Side-chain requirements of a minibinder against a C-type lectin domain-containing protein

A loop methionine, flanked by two acidic residues, marked the binding site on the target, a C-type lectin domain-containing protein from Sar. The starting design was a helical minibinder of 91 residues. All structures and effects on binding were computed, and none was tested experimentally.

Target sequence, possibly a single domain: MSLSASSVIVSGGGVRSVNQAYTAKEASEIPEGFAKVCRGQGWDTKSTWEKLNKGKSWYGAENGAYIYLNEMDGKWWIDAPSGEGVYIAKGDGSPSPVLSGWTPLDPSYAPVPTLTDTCS

Starting binder: MSEEEREERRRRARELAEEALELVRLLKKEGASREAFVKFYRAYADGEEEEAEEVEGLSEEAKEMIKSIMDKYGEYGQLMRLFLFIIANHL

In silico complex, binder last:
Amino acid sequence: MSLSASSVIVSGGGVRSVNQAYTAKEASEIPEGFAKVCRGQGWDTKSTWEKLNKGKSWYGAENGAYIYLNEMDGKWWIDAPSGEGVYIAKGDGSPSPVLSGWTPLDPSYAPVPTLTDTCS
Amino acid sequence: MSEEEREERRRRARELAEEALELVRLLKKEGASREAFVKFYRAYADGEEEEAEEVEGLSEEAKEMIKSIMDKYGEYGQLMRLFLFIIANHL
Repeated sequence: MSLSASSVIVSGGGVRSVNQAYTAKEASEIPEGFAKVCRGQGWDTKSTWEKLNKGKSWYGAENGAYIYLNEMDGKWWIDAPSGEGVYIAKGDGSPSPVLSGWTPLDPSYAPVPTLTDTCS
Repeated sequence: MSEEEREERRRRARELAEEALELVRLLKKEGASREAFVKFYRAYADGEEEEAEEVEGLSEEAKEMIKSIMDKYGEYGQLMRLFLFIIANHL
């Protein structure tokens, strides 16, 4: 069984609010930005999260930015504190975010970040 | 960015939502699963069109609608995010 990262550092992204340190979170916790998007659309937060994230761990920063695996597209997403999607990267099957291969969801979000992790 | 760009994005989002909900109605009518949609979506997004066409559990009409949506809106990552959220919430 591979180890998942306990923390992840996002660096160098053009959207500075996501350049943060992130710690692992249990699937039972839902990112506040994700919840905000759901409430603004009238979507049930818990059921939406369960369908997209499917019970996987995710990573949260103190400012509210978060990183999660979207099981519908098979990609890791880095979202700003507002819940806006900023960067995506195709997953490699690992329970941890990929460290490279990120693309911006809008050209104005360039450059893409690099990630570093710890497995402790 | 500009107010004009933001209004255009809102217009596209409304168009996508209408098309996605029509797709959901078709998928529900046909008894298609979210899992079948996901298989098709992933294969098509990766450029594996032959693999996508081989997905079972989706009609040809459904496959054409999914492709139409992805072709029309797929260069806009935020719109693809909205598409997936609509599928998750309505299918």

Binder helices 2 and 5 met around that methionine, Met72, and helix 5 extended over the target's Trp43 and Trp77. Each candidate carried substitutions in the binder and was compared with the parent sequence, the best design up to that point.

1. What R81K, F85M and A88G did to predicted binding was to reduce it. In helix 5, Lys81 kept the arginine's contacts, and Met85 exchanged target Thr48 for Val37. Gly88 retained a backbone hydrogen bond but no longer packed against target Lys51 and Leu52. That loss, or glycine's poor helix propensity, may have contributed.

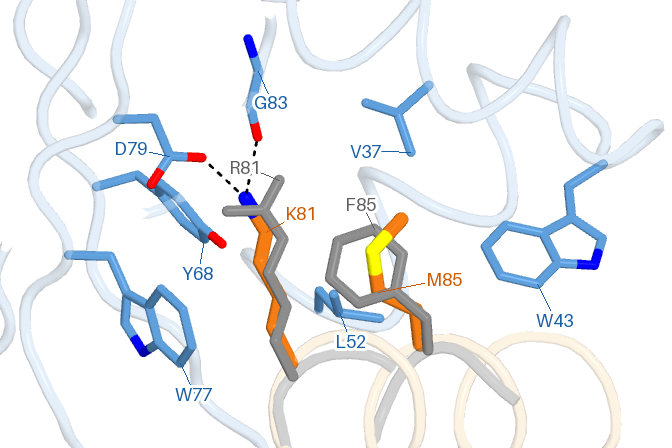
R81K and F85M near target Trp43, Trp77 and Asp79, with old side chains gray, new ones orange and target residues blue. Here and below, any dashes link polar atoms that lie close in one sampled model; the text counts only contacts that most of the models share.

2. With R34S, R42Y, F85L and I87V, predicted binding suffered greatly. In the parent sequence, binder Arg34 and Ile87 lay against target Met72, Arg42 paired with Glu71, and Phe85 covered a hydrophobic patch including Trp43 and Leu52. The candidate could not be placed reliably, so the responsible change remained unknown.

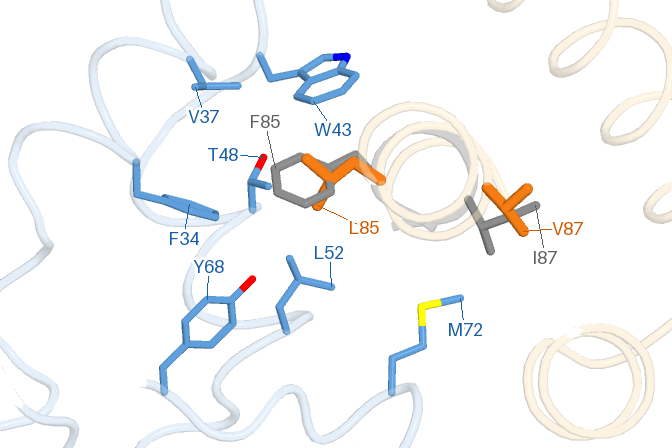
F85L and I87V near target Trp43, Leu52 and Met72.

3. Modelled engagement of the target waned with R34G, Y41F and R81N. Gly34 lost the packing on target Lys51 and Met72, whereas Phe41 still rested on Asp73. Asn81 stayed against target Trp77 but, being short and neutral, gave up the salt bridge to Asp79 and the hydrogen bond to the Gly83 backbone.

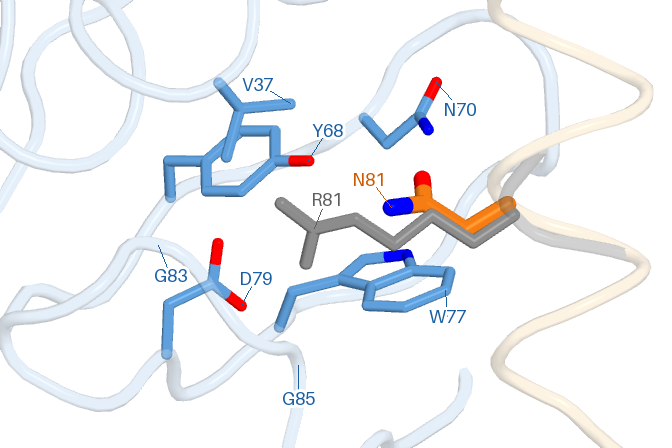
R81N beside target Trp77, Asp79 and Gly83.

4. The effect of R34S, R42K and R81Q was to lower predicted binding. Ser34 made no lasting contact, and Lys42, although still positive, lost both the salt bridge and the backbone hydrogen bond to target Glu71. Gln81 traded its bonds to target Asp79 and Gly83 for one to the Gly85 backbone. New contacts from binder Gly77 and Gln78 evidently did not compensate.

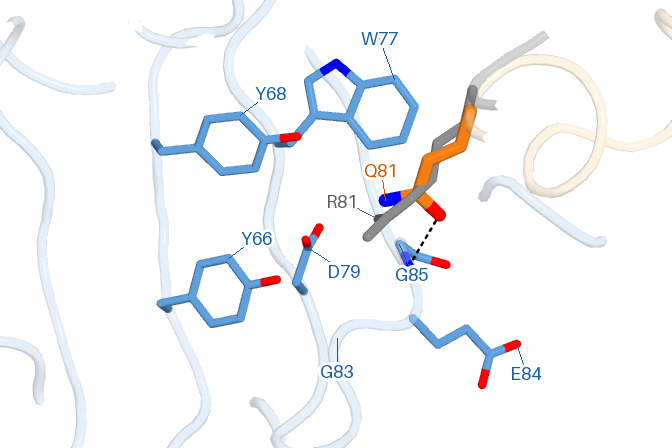
R81Q beside target Trp77, Asp79 and Gly85.

5. For E5R and E35D, predicted binding improved, and the candidate became the parent sequence. Arg5 in helix 1 made no persistent contact, and Asp35 in helix 2 only grazed target Lys54. Binder Arg9 gained a salt bridge to target Glu84. A more positive helix 1 may have suited this acidic region, but the direct contacts explained little.

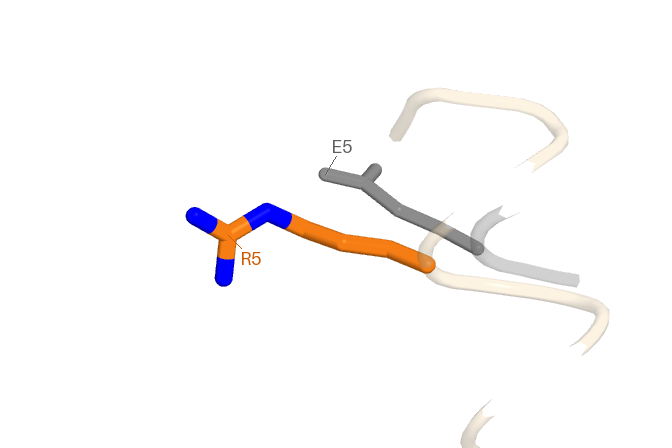
E5R, with no target residue close enough to be drawn.

6. Engagement by the R34I, R42Y and L84F candidate was predicted to fall sharply. Ile34 kept target Met72 but lost Lys51, and Phe84 had the same partners as the leucine. Tyr42 packed along the target loop from Met72 to Gly74 and hydrogen-bonded to its backbone, but could not form the Glu71 salt bridge. Wider contact apparently did not offset the lost charge or added bulk.

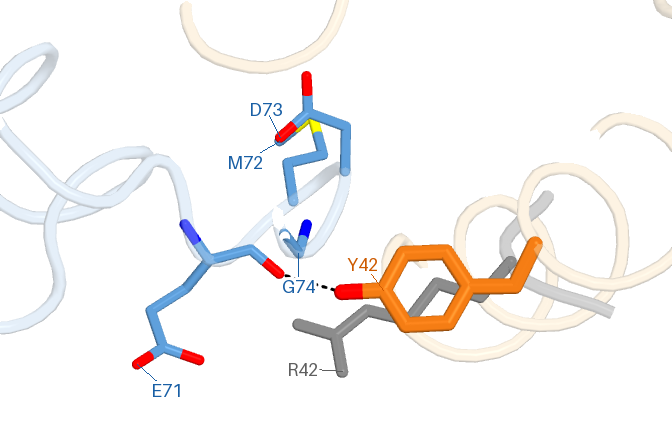
R42Y beside the target loop from Glu71 to Gly74.

7. V38A, Y41W, R81V and F85W greatly reduced predicted binding, and no dependable pose emerged. The substitutions shortened a side chain that had packed on target Met72, removed the charge facing Asp79, and placed larger rings at Asp73 and the Trp43 patch. Crowding was plausible but could not be established.

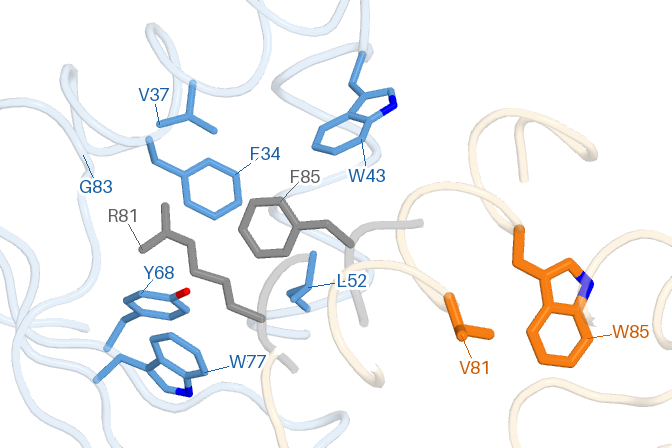
R81V and F85W, overlaid on the parent sequence's pose, near target Trp43, Leu52 and Trp77.

8. In the case of A45D, G77P, Q78S and H90Y, computed binding improved, and all four were carried forward. Asp45 formed a new salt bridge with target Lys75, and Pro77 packed against Ile88 and Leu105. Tyr90 packed on and hydrogen-bonded to target Trp43, which the histidine had only brushed. Together these gains seemed to outweigh the hydrogen bonds to target Glu84 and Gly85 that Ser78 surrendered.

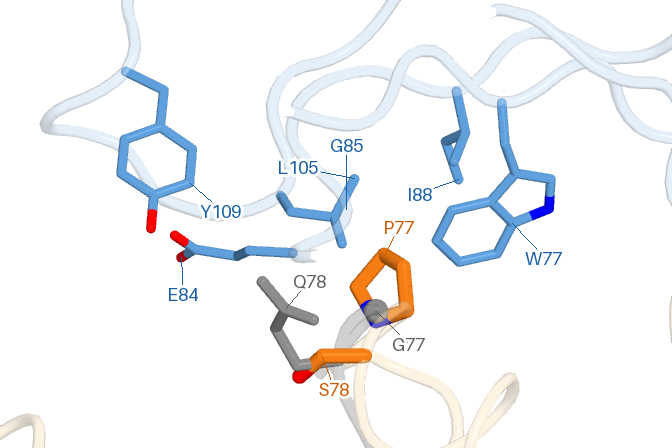
Q78S and G77P near target Glu84, Ile88 and Leu105.

9. Predicted engagement dropped steeply with Y41N and Y90L. Asn41 exchanged ring packing on target Asp73 for a hydrogen bond to the Met72 backbone, while Leu90 lost both interactions with Trp43. Either aromatic side chain, or both, may have been needed to cover these target loops.

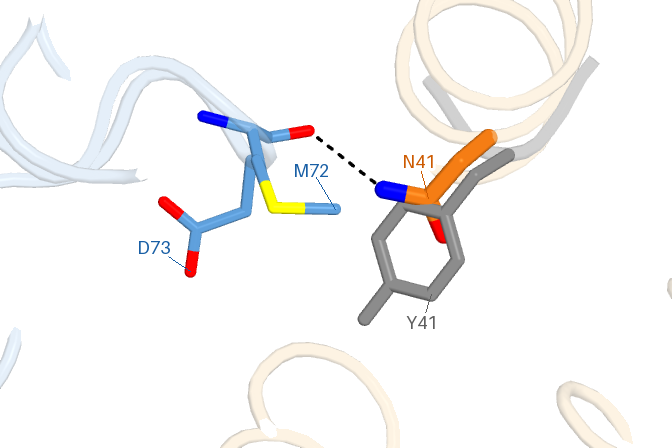
Y41N beside target Met72 and Asp73.

10. What D35N and R42V did to modelled binding was to weaken it severely. Asn35 remained at the fringe of target Lys54. Val42 still touched target Asp73 but lost the packing on Met72 and the hydrogen bond to the Glu71 backbone. This short, nonpolar replacement in helix 2 was the likelier cause.

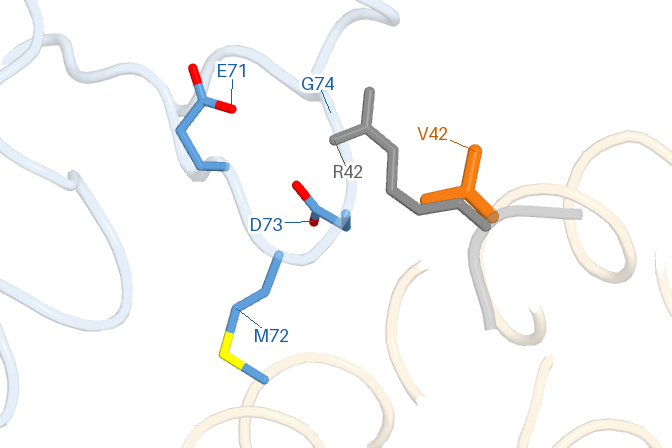
R42V beside target Glu71, Met72 and Asp73.

11. With M1H, L84M, F85Y and N89R, predicted binding suffered heavily. His1 left target Asp106, Met84 lost Asp73, and Arg89 lacked the asparagine's hydrogen bond to Thr48. Tyr85 additionally reached target Val37 but brought a hydroxyl to a hydrophobic patch. Binder Tyr90 also lost its hydrogen bond to Trp43, so the damage appeared widely distributed.

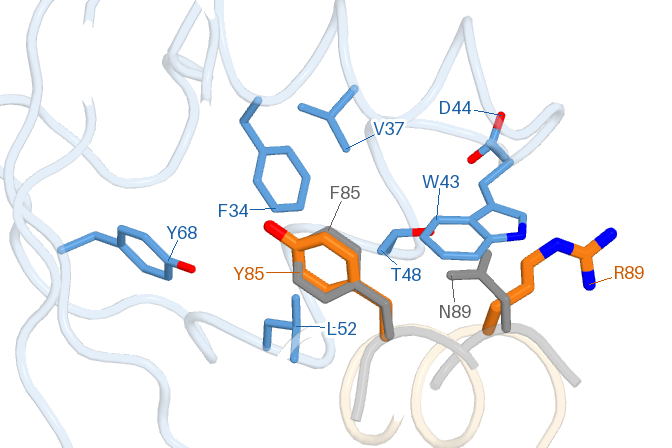
F85Y and N89R near target Val37, Trp43 and Thr48.

12. Modelled engagement persisted essentially unchanged with R5W, R34D, D45Q and R81Q, and the parent sequence was kept. Salt bridges to target Asp106, Lys75 and Asp79 disappeared, as did the packing of binder residue 34. In exchange, Trp5 packed on target Asp106 and Pro107, Gln45 bonded to the Asp73 backbone, and binder Arg6 engaged Asp106 and Ser108. These gains, with relief of repulsion near target Lys51, may have balanced the losses.

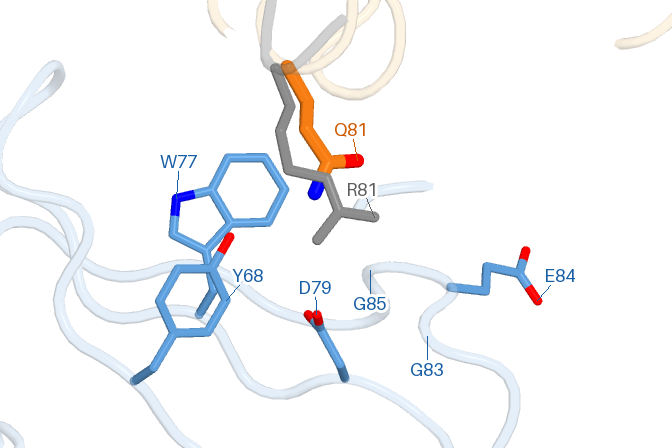
R81Q beside target Tyr68, Trp77 and Asp79.

13. The R34D, R42Y, D46Q and L84M candidate was predicted to bind far more weakly. Neither Asp34 nor Tyr42 held on to the target, Gln46 lost the salt bridge to Lys90, and Met84 again lost Asp73. Because R34D had been tolerated in the previous combination, the other three substitutions were more suspect.

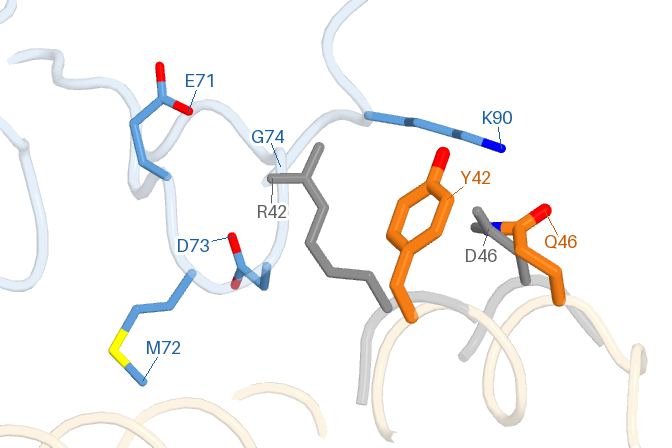
R42Y and D46Q near target Glu71, Asp73 and Lys90.

14. As for R9Y, D35N and F85A, predicted binding improved, giving a new parent sequence. Tyr9 gave up a salt bridge to target Asp106, Asn35 stayed peripheral, and Ala85 retained only Trp43 from the hydrophobic patch. Meanwhile, binder Met1 gained target Ser108 and Tyr109, and Arg6 paired with Glu84. The substituted residues' own contacts did not explain the gain, although a smaller residue 85 may have let the binder settle differently.

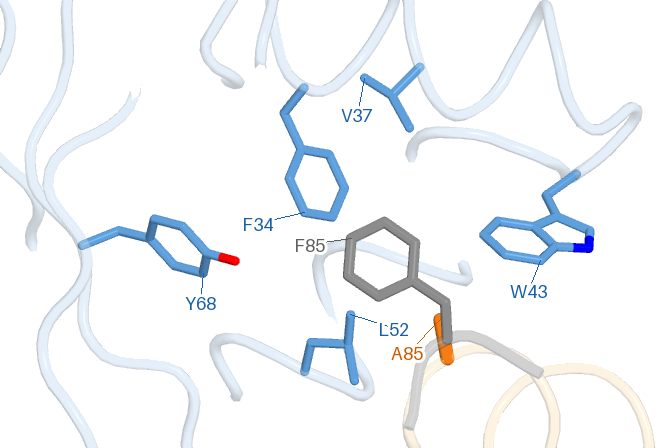
F85A near target Phe34, Trp43 and Leu52.

15. Expected engagement waned with R5Y, D45N, P77D and A88V. Tyr5 and Asn45 lost their predecessors' salt bridges to target Asp106 and Lys75, and binder Met1 detached. Asp77 took over the pairing with target Lys75, and Val88 added packing on Leu52 and Met72, but these additions were apparently insufficient.

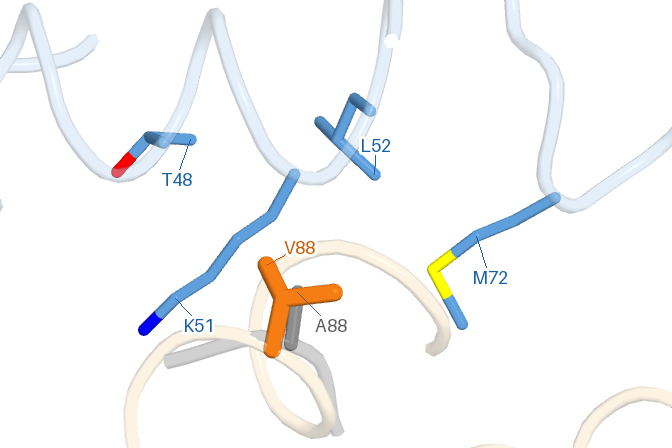
A88V among target Lys51, Leu52 and Met72.

16. R5F, R42P, D46H and S78L produced a large fall in predicted binding. The first three removed salt bridges to target Asp106, Glu71 and Lys90, respectively, and proline may also have distorted helix 2. Leu78 added only packing against target Leu105.

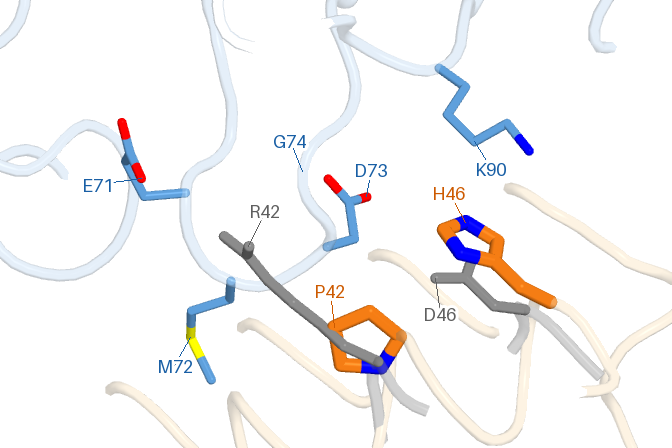
R42P and D46H near target Glu71, Met72 and Lys90.

17. With E19D, K39E and A85F, modelled binding suffered. Binder positions 19 and 39 had no stable target contact before or after. Phe85 regained target Phe34 and Leu52, but binder Met1 lost Tyr109 and Arg6 lost Glu84. This partial reversal of candidate 14 suggested that bulk at position 85 hindered contacts elsewhere, although the charge reversal at 39 could also have contributed.

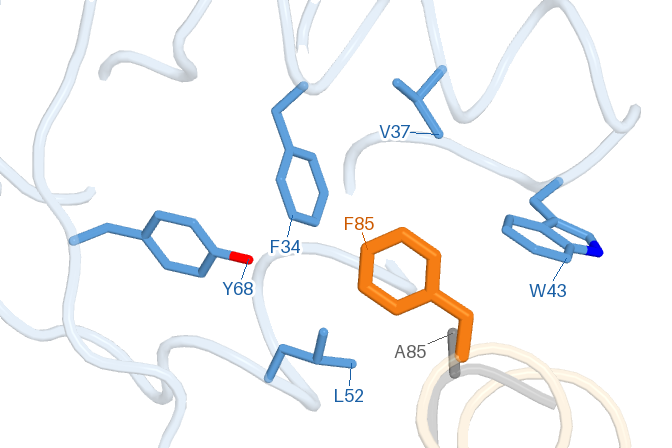
A85F near target Phe34, Trp43 and Leu52.

18. Predicted engagement was essentially unaltered by E19D, N35D and F83L, and the parent sequence stood. Binder residues 19 and 83 made no sustained target contact, and residue 35 merely skimmed target Lys54 whether charged or neutral.

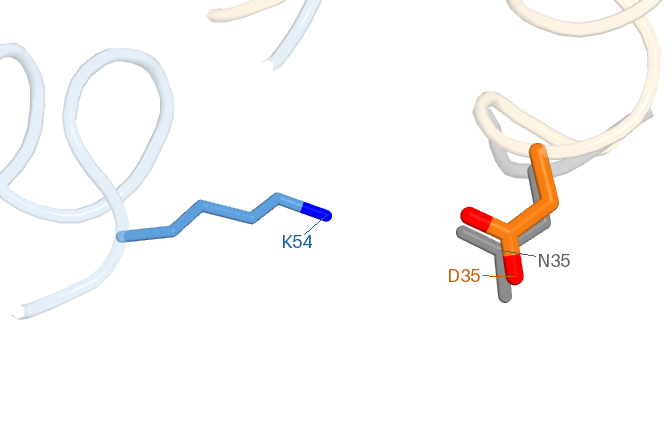
N35D beside target Lys54.

Candidate 14 was the best design overall, with a confidently modelled interface and far better predicted binding than the start. It carried E5R, R9Y, E35N, A45D, G77P, Q78S, F85A and H90Y.

Final binder: MSEERREEYRRRARELAEEALELVRLLKKEGASRNAFVKFYRAYDDGEEEEAEEVEGLSEEAKEMIKSIMDKYGEYPSLMRLFLAIIANYL

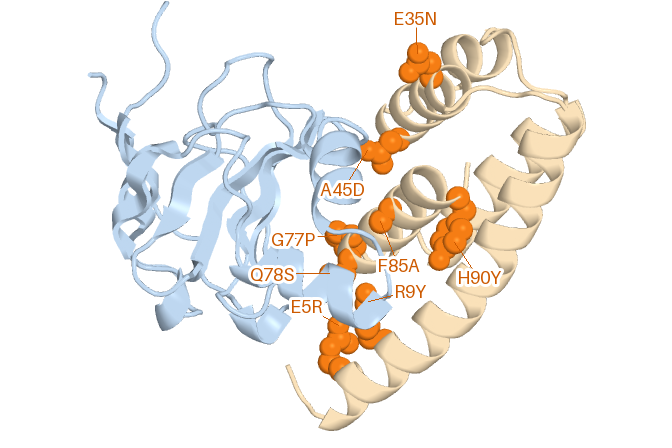
The final complex, with the target pale blue, the binder pale orange and side chains differing from the start as orange spheres.

Because substitutions always came in groups, individual preferences remained inferences. The predictions most consistently favored arginine at binder position 42, able to reach both the side chain and backbone of target Glu71. Every candidate replacing it fared worse, even with lysine. They also favored enclosing target Met72 and Asp73 with binder Phe37, Val38, Tyr41, Leu84 and Ile87. At target Trp43, the preferred arrangement combined a small residue at binder position 85 with Leu82, Asn89 and the hydrogen-bonding ring of Tyr90, while Pro77 covered target Leu105.

Around this core, the predictions favored complementary charges: binder aspartates at 45 and 46 for target Lys75 and Lys90, and arginines at 5, 6 and 81 for Asp106, Glu84 and Asp79. The pairings at 5, 45 and 81 appeared replaceable when other contacts compensated, and position 35 accepted either asparagine or aspartate. The models argued against replacing Arg42 or Leu84, removing the ring at 41 or 90, neutralizing Asp46, or filling position 85 with a bulky side chain.